Designing a minibinder against the pyocin activator protein PrtN

This site on PrtN, from Rhodobacterales, posed a problem of mixed chemistry. A tryptophan, a proline and several leucines lay among polar side chains and exposed backbone, so a binder had to cover nonpolar surface without leaving buried polar groups unpaired.

Target sequence: MDTLWMLTGRYQGLPLIPVERVVEDFFPHLNRTNFLRKVADGHIALPLVNVEASQKSAKAIHLTDLASYLDARHAAALREREHFHS

Starting minibinder, 93 residues: SRVERAARRFVRLLKGGASEATLQRALARAAEAVAREVLSEGATRRFLASPATQRWIRELTKILIKNRDKPPEEEPVALVKRAARAQVERSLQ

Predicted complex (target, then binder):
């Protein structure tokens, strides 16, 4: 299964996901403030998208960037496992 | 139904390599068809004109174009219909 298509299904075709939902779904150990701090300092490699002030959420994450991030974390985990089991 | 026909047209155009602008118009027509099922004519126009819907049209079209060679497990027409219905629903919140 392709990560992008899984996320497309999860978010019902919404390309820009409010940060609040991303935190709830994928970073439940963080609150919004801590998540944004980790993004700003580079610990979480996700681009933030500023949406218009007329929206409820000021910040969002693009669906394709979220898919890429999850794939990168999976790949990193696989490399760590192989290094340990070499 | 109008929704079904509009969604099928979008998928046909996507598979046929239509331009991004053509695909955006086709997706907008699918969203319009869905909106007309539940909204007045005036509300449908406002929905289509809204920044959120215009952003949805642009960004979803880009995703589908970029990934047309990796079809989803979900049937493509069903995906388009469900995505359009969800966008209308989000606009009501």
């Amino acid at each position: 299964m392709d990560t992008l298509w899984m996320l497309t299904g999860r978010y019902q075709g919404l390309p820009l996901i409010p940060v609040e939902r991303v935190v709830e779904d994928f970073f439940p150990h963080l609150n919004r403030t801590n998540f944004l701090r980790k993004v700003a300092d580079g610990h979480i490699a996700l681009p933030l998208v500023n949406v218009e002030a007329s929206q409820k959420s000021a910040k969002a994450i693009h669906l394709t960037d979220l898919a890429s991030y999850l794939d990168a974390r999976h790949a990193a985990a696989l490399r760590e496992r192989e290094h340990f089991h070499s | 139904s109008r929704v079904e026909r509009a969604a099928r047209r979008f998928v046909r155009l996507l598979k046929g390599g239509a331009s991004e602008a053509t695909l955006q118009r086709a997706l907008a027509r699918a969203a319009e068809a869905v909106a007309r099922e539940v909204l007045s004519e005036g509300a449908t126009r406002r929905f289509l004109a809204s920044p959120a819907t215009q952003r949805w049209i642009r960004e979803l079209t880009k995703i589908l174009i970029k990934n047309r060679d990796k079809p989803p497990e979900e049937e493509p027409v069903a995906l388009v219909k469900r995505a359009a219905r969800a966008q209308v629903e989000r606009s009501l919140q």

All complexes were modelled, and the binding outcomes were predicted from them rather than measured. A script chose the substitutions, making each variant from the best binder so far, called the working design. Helices 4 and 5 of the binder and their connecting loop faced the target.

1. P72V, L79F and R82F replaced a loop proline and a helix 5 leucine that touched target Trp5, and an arginine hydrogen-bonded to the backbone of target Gly9. The variant was a far poorer predicted binder. It could not be placed reliably on the target, so no contacts explained the loss, although phenylalanine cannot supply arginine's hydrogen bond.

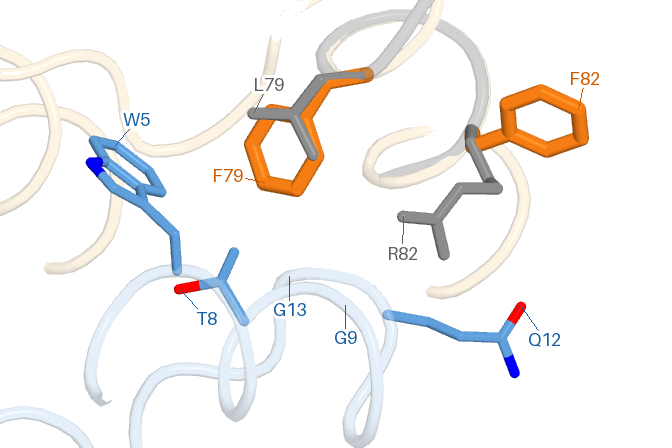
L79F and R82F overlaid on the earlier pose near target Trp5 and Gly9, with old side chains gray, new ones orange and target residues blue. Throughout, dashed lines are the polar contacts of just the one model drawn; the text counts only contacts that most of the models share.

2. On helix 4, W56M and E59T changed two neighbours of target Pro15, which also hydrogen-bonded to the target's Gly13 backbone and His62, respectively. By the model, binding became far less likely. No dependable complex emerged, perhaps because methionine lacks the indole NH and threonine lacks glutamate's reach.

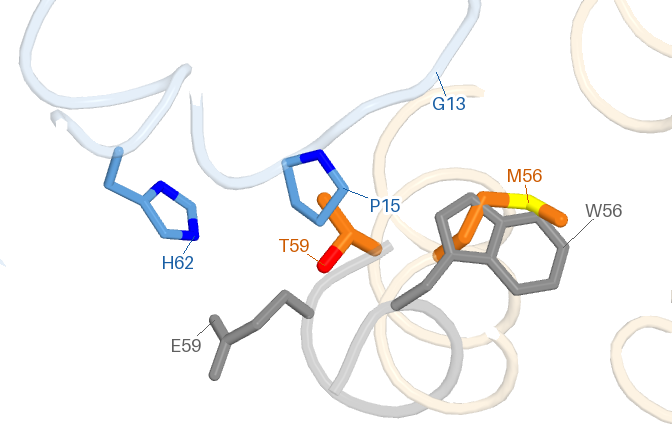
W56M and E59T beside target Gly13, Pro15 and His62.

3. P71D, R82Q and R90V altered a loop proline grazing target Trp5, the arginine bonded to target Gly9 and another lying against target Leu14. This was a much poorer predicted binder, with an uncertain placement. Shortening both arginines may have loosened helix 5 from the target.

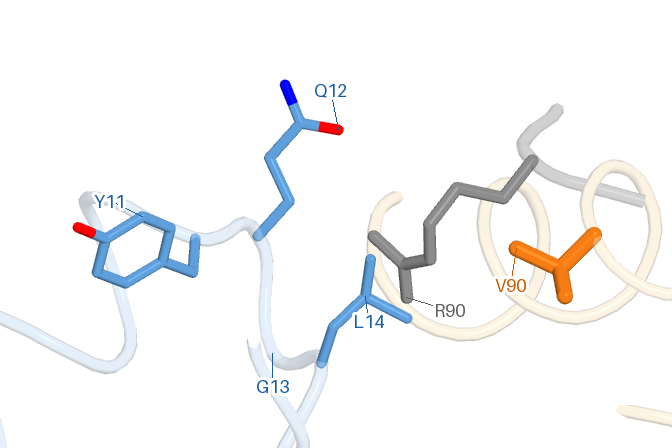
R90V near target Gln12, Gly13 and Leu14.

4. N67G removed a helix 4 side chain touching target Leu4 and Trp5, while R82Y replaced the partner of target Gly9. The model made this variant less likely to bind and left its position unresolved. Glycine offers little surface and tends to destabilize helices, though the tyrosine could also have been responsible.

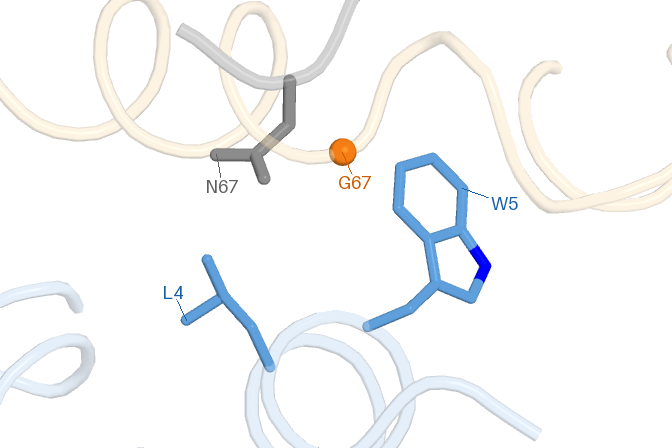
N67G beside target Leu4 and Trp5.

5. N67L changed the same asparagine beside target Leu4 and Trp5, together with E75P and L92M at helix 5 positions that made no consistent contact. The result was a far better predicted binder and became the working design. Binder Leu67 kept both neighbours and reached target Thr8. The binder's Leu60, Lys66 and Lys70 settled against target Gly13, Leu4 and Asp2, respectively, while its Leu64 left Trp5. Leucine probably suited this nonpolar patch better than an amide, but its effect was not separated from the other two substitutions.

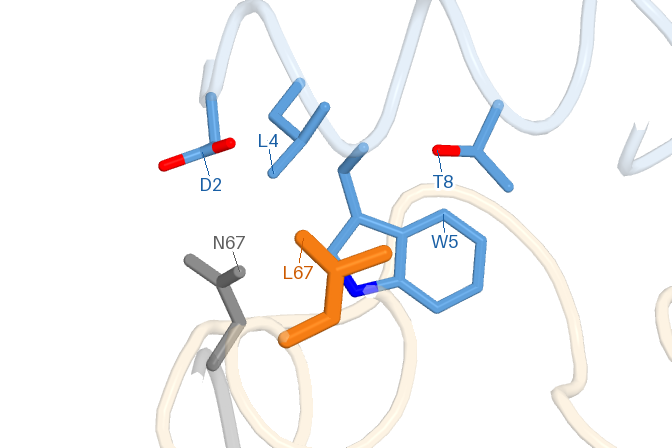
N67L among target Asp2, Leu4, Trp5 and Thr8.

6. K70R, P71G and E73K spanned the loop region. The lysine had formed a salt bridge with target Asp2, the proline had brushed target Trp5, and the glutamate had touched target Met1 and Trp5 while hydrogen-bonding to the Asp2 backbone. Binding was predicted to be less likely. Binder Arg70 kept the bridge and met target Leu4, but Lys73 retained only Trp5, and binder Arg82 lost its bond to Gly9. Lost hydrogen bonds and a more flexible loop were plausible causes.

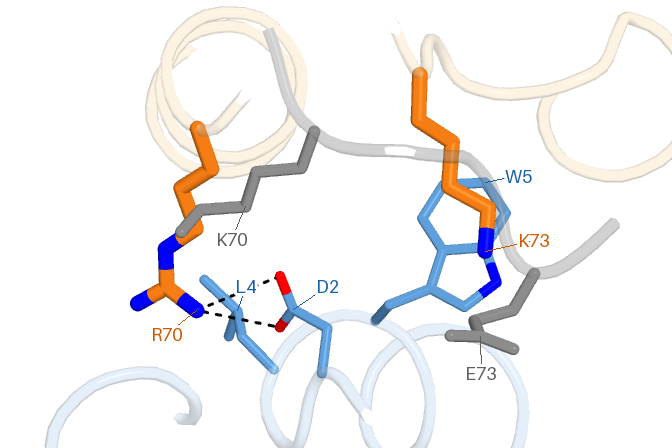
E73K and K70R near target Asp2, Leu4 and Trp5, with the old binder overlaid on the new pose.

7. L60F, K66F and P72Y put aromatic rings at positions touching target Gly13, Leu4 and Trp5, respectively. A far poorer predicted binder resulted. The model found no convincing arrangement, possibly because the rings crowded surfaces that already met.

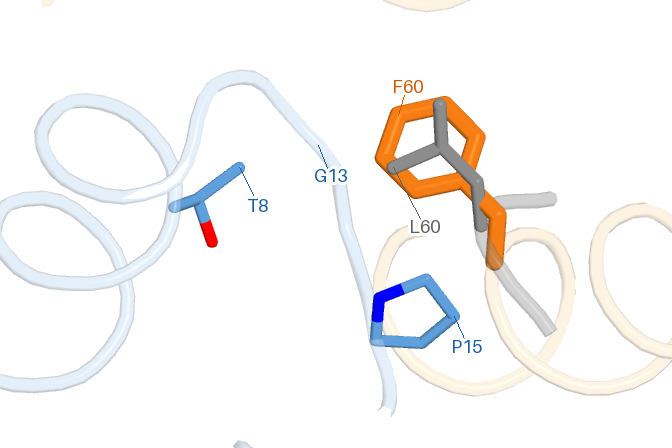
L60F near target Thr8, Gly13 and Pro15.

8. E59H replaced the glutamate that touched target Pro15 and bonded to His62, and A86L enlarged an alanine facing target Gln12. The variant was much less likely to bind, by the model. Both positions kept their contacts and the histidine added target Leu16, yet binder Glu73 and Arg82 lost their hydrogen bonds to the target backbone. Added contact may not have repaid those losses or the missing negative charge.

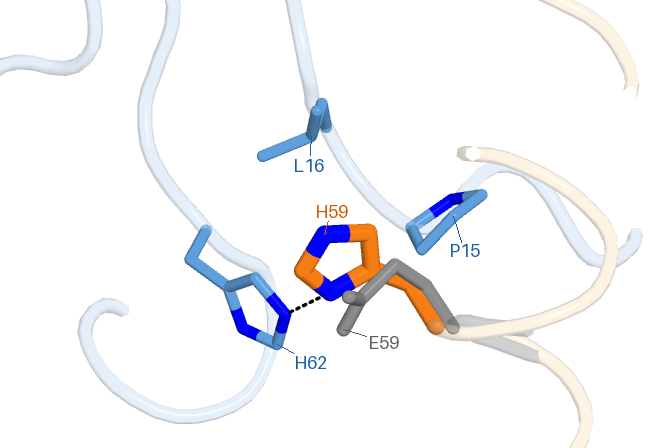
E59H beside target Pro15, Leu16 and His62.

9. L67R and L79T exchanged two leucines lying against target Trp5 and Thr8, the first also touching Leu4. Modelled binding became far less likely, and no trustworthy complex formed. A charged and a small polar side chain were probably poor covers for the indole ring.

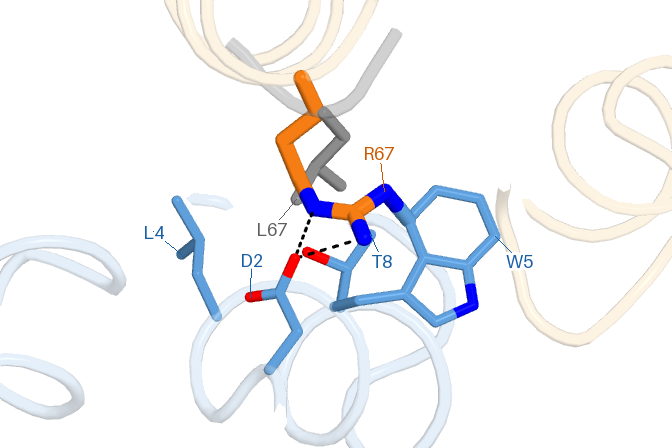
L67R near target Leu4, Trp5 and Thr8.

10. E73W replaced the glutamate contacting target Met1, Asp2 and Trp5, and R90W the arginine on target Leu14. Together they gave a much poorer predicted binder. Its placement was too doubtful for contacts to explain why.

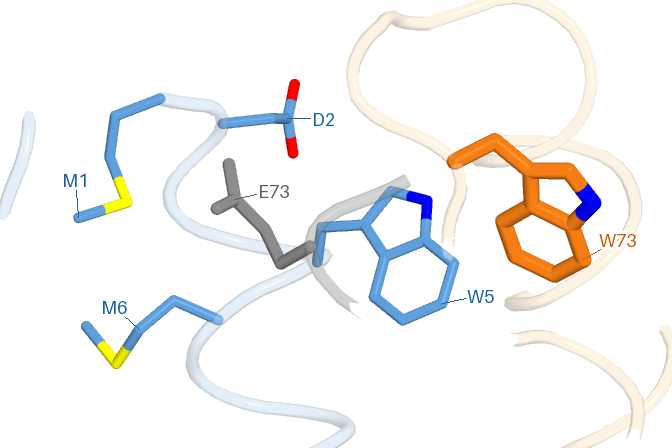
E73W overlaid on the earlier pose near target Met1, Asp2 and Trp5.

11. P71V and P76L replaced prolines in the loop and helix 5 that had only skimmed target Trp5. This variant was a better predicted binder and was carried forward as the working design. Both new side chains rested against Trp5, as did binder Pro75. Binder Pro72 left that ring, Glu73 lost its bond to target Asp2, and Lys70 kept only its salt bridge there. A fuller nonpolar enclosure of the tryptophan probably outweighed these losses, although neither substitution was tested alone.

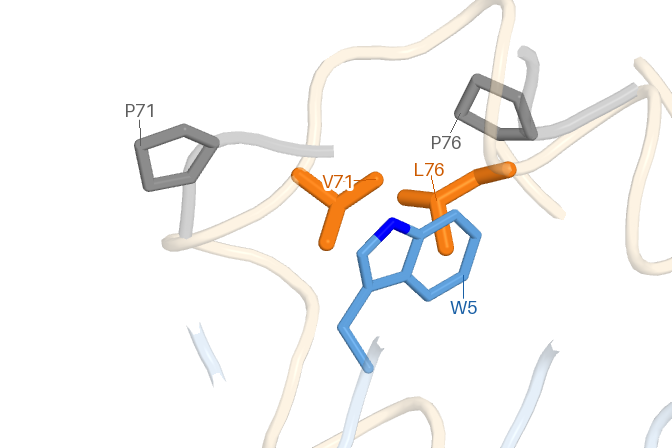
P71V and P76L around target Trp5.

12. R55L changed a helix 4 arginine resting on target Leu16, and P75D the proline now beside target Trp5. The variant was about as likely to bind, by the model, and was not adopted. Both contacts persisted, suggesting that neither depended on a particular side chain.

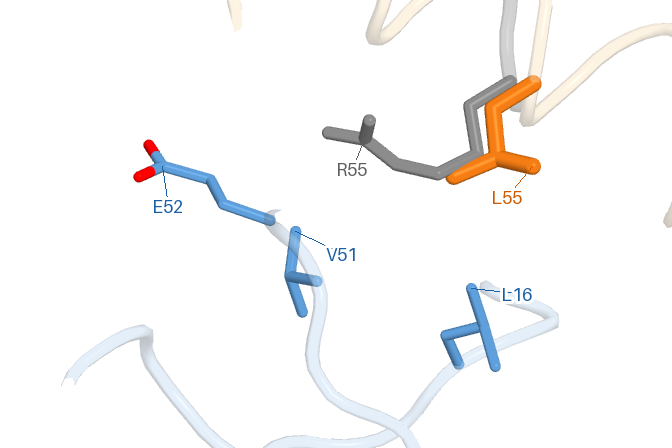
R55L near target Leu16, Val51 and Glu52.

13. R55Y and P75M revisited those neighbours of target Leu16 and Trp5. Predicted binding was essentially unchanged, and the working design stayed. The new residues kept the same partners, while binder Ile63 lost touch with target His62. Both positions appeared tolerant of varied chemistry.

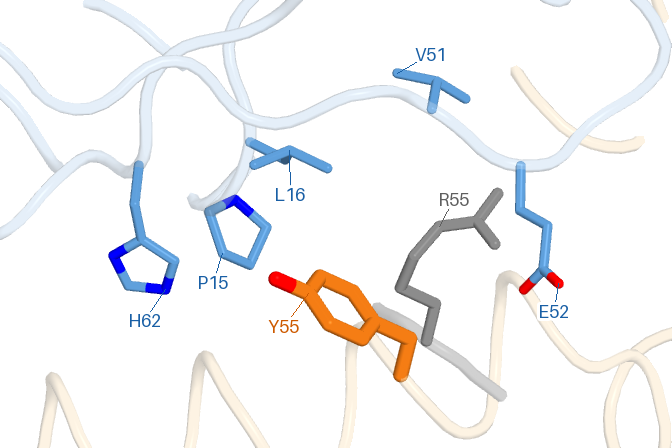
R55Y near target Leu16, Val51 and His62.

14. E59W replaced the partner of target Pro15 and His62, L67N restored asparagine beside target Leu4 and Trp5, and P75A trimmed another Trp5 neighbour. The model judged binding far less likely and settled on no clear pose. Losing the carboxylate or the leucine seemed a likelier cause than changing the tolerant position 75.

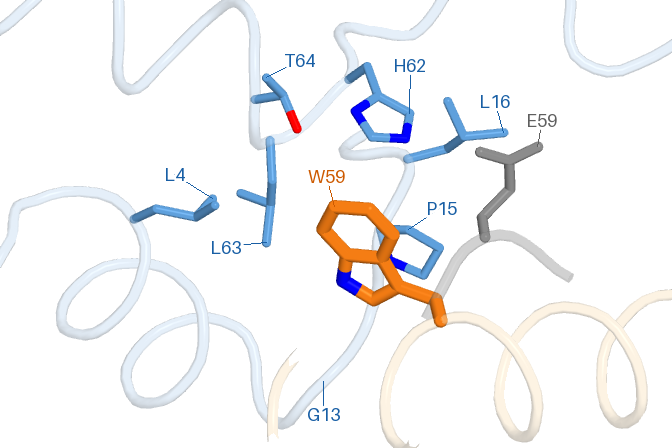
E59W among target Pro15, Leu16, His62 and Leu63.

15. E59Q neutralized the glutamate bonded to target His62, while L60A and L79T shortened leucines lying on target Gly13 and on target Trp5 and Thr8, respectively. This made a far poorer predicted binder, without a reliable placement. Reduced nonpolar cover may have compounded the loss of charge.

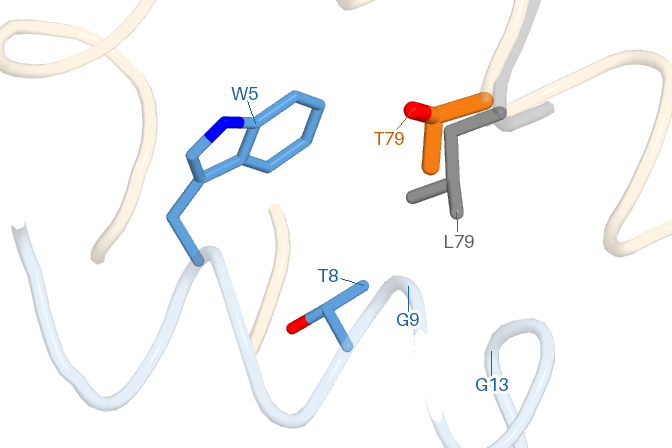
L79T near target Trp5, Thr8 and Gly9.

16. E59K reversed the charge beside target Pro15 and His62, and A86M lengthened the side chain touching target Gln12. The variant was far less likely to bind in the model, which could not position it with confidence. Every replacement of binder Glu59 had fared badly, hinting that its carboxylate mattered, though each came with other substitutions.

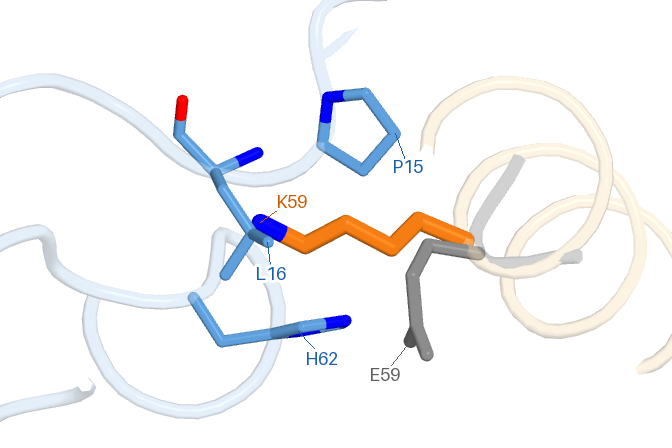
E59K overlaid on the earlier pose near target Pro15, Leu16 and His62.

17. P75V, L79F and A86M changed helix 5 residues touching the target at Trp5, at Trp5 and Thr8, and at Gln12, respectively. The outcome was a poorer predicted binder. All these contacts survived, the phenylalanine also reached target Gln12 and Gly13, and binder Lys70 again lay against target Asp2. The contacts did not explain the decline, although the extra bulk may have strained the fit.

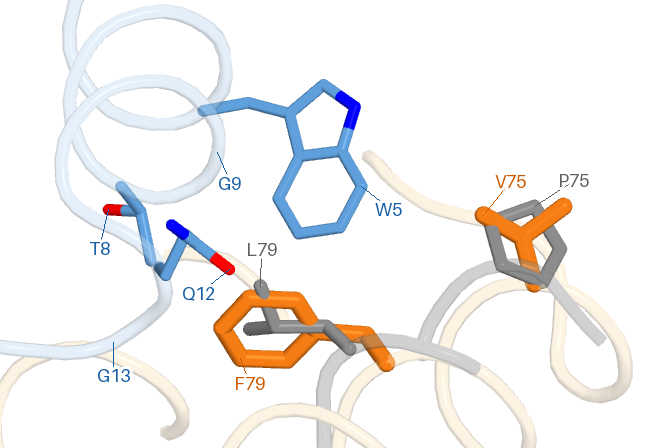
L79F and P75V near target Trp5, Thr8, Gln12 and Gly13.

18. R55L again changed the neighbour of target Leu16, now with A83E at an alanine in faint contact with target Gln12 and Gly13. Binding was predicted to be much less likely, and the arrangement was uncertain. Since R55L had been tolerated earlier, suspicion fell on the glutamate, which may have forced a charge into a narrow space against the target backbone.

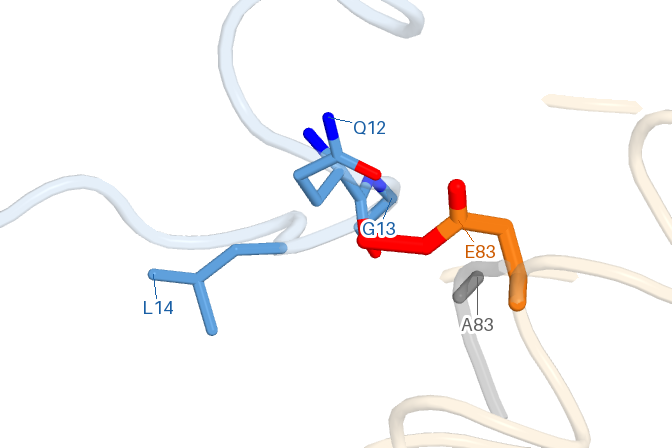
A83E beside target Gln12, Gly13 and Leu14.

19. I63V shortened an isoleucine nestled among target Leu4, Pro15, His62 and Leu63, K70T replaced the lysine paired with target Asp2, and A86K changed the alanine facing target Gln12. The variant was a far poorer predicted binder, with no well-defined pose. A cavity, a missing salt bridge or crowding by the new lysine could each have contributed.

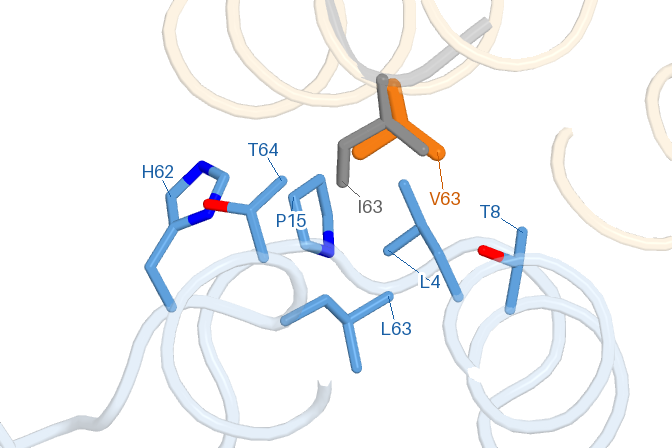
I63V overlaid on the earlier pose among target Leu4, Pro15, His62 and Leu63.

The best design was variant 11, which carried N67L, P71V, E75P, P76L and L92M. It was a far better predicted binder than the start, with a confidently modelled interface.

Final sequence: SRVERAARRFVRLLKGGASEATLQRALARAAEAVAREVLSEGATRRFLASPATQRWIRELTKILIKLRDKVPEEPLVALVKRAARAQVERSMQ

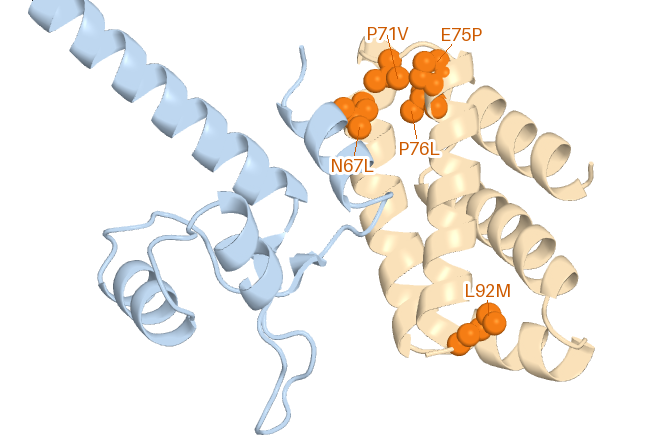
The final complex, with the target pale blue, the binder pale orange and side chains differing from the start as orange spheres.

The predictions favored an aliphatic enclosure of target Trp5, built from binder Leu67, Val71, Leu76 and Leu79, with binder Leu60 and Ile63 extending the cover toward target Gly13 and Pro15. They also favored keeping the polar pairings: binder Trp56 with the target's Gly13 backbone, Glu59 with target His62, and Lys70 with target Asp2. Binder Arg82 and Arg90 were never replaced without a predicted loss, whereas positions 55 and 75 accepted varied side chains.

The predictions disfavored polar residues at binder positions 67 and 79, larger replacements for Ala83 and Ala86, and new aromatic rings at closely fitting positions such as 60 and 79. Because substitutions always came in groups, these preferences remained inferences, but together they pointed to moderately sized nonpolar side chains around the target's tryptophan, with the nearby polar partners preserved.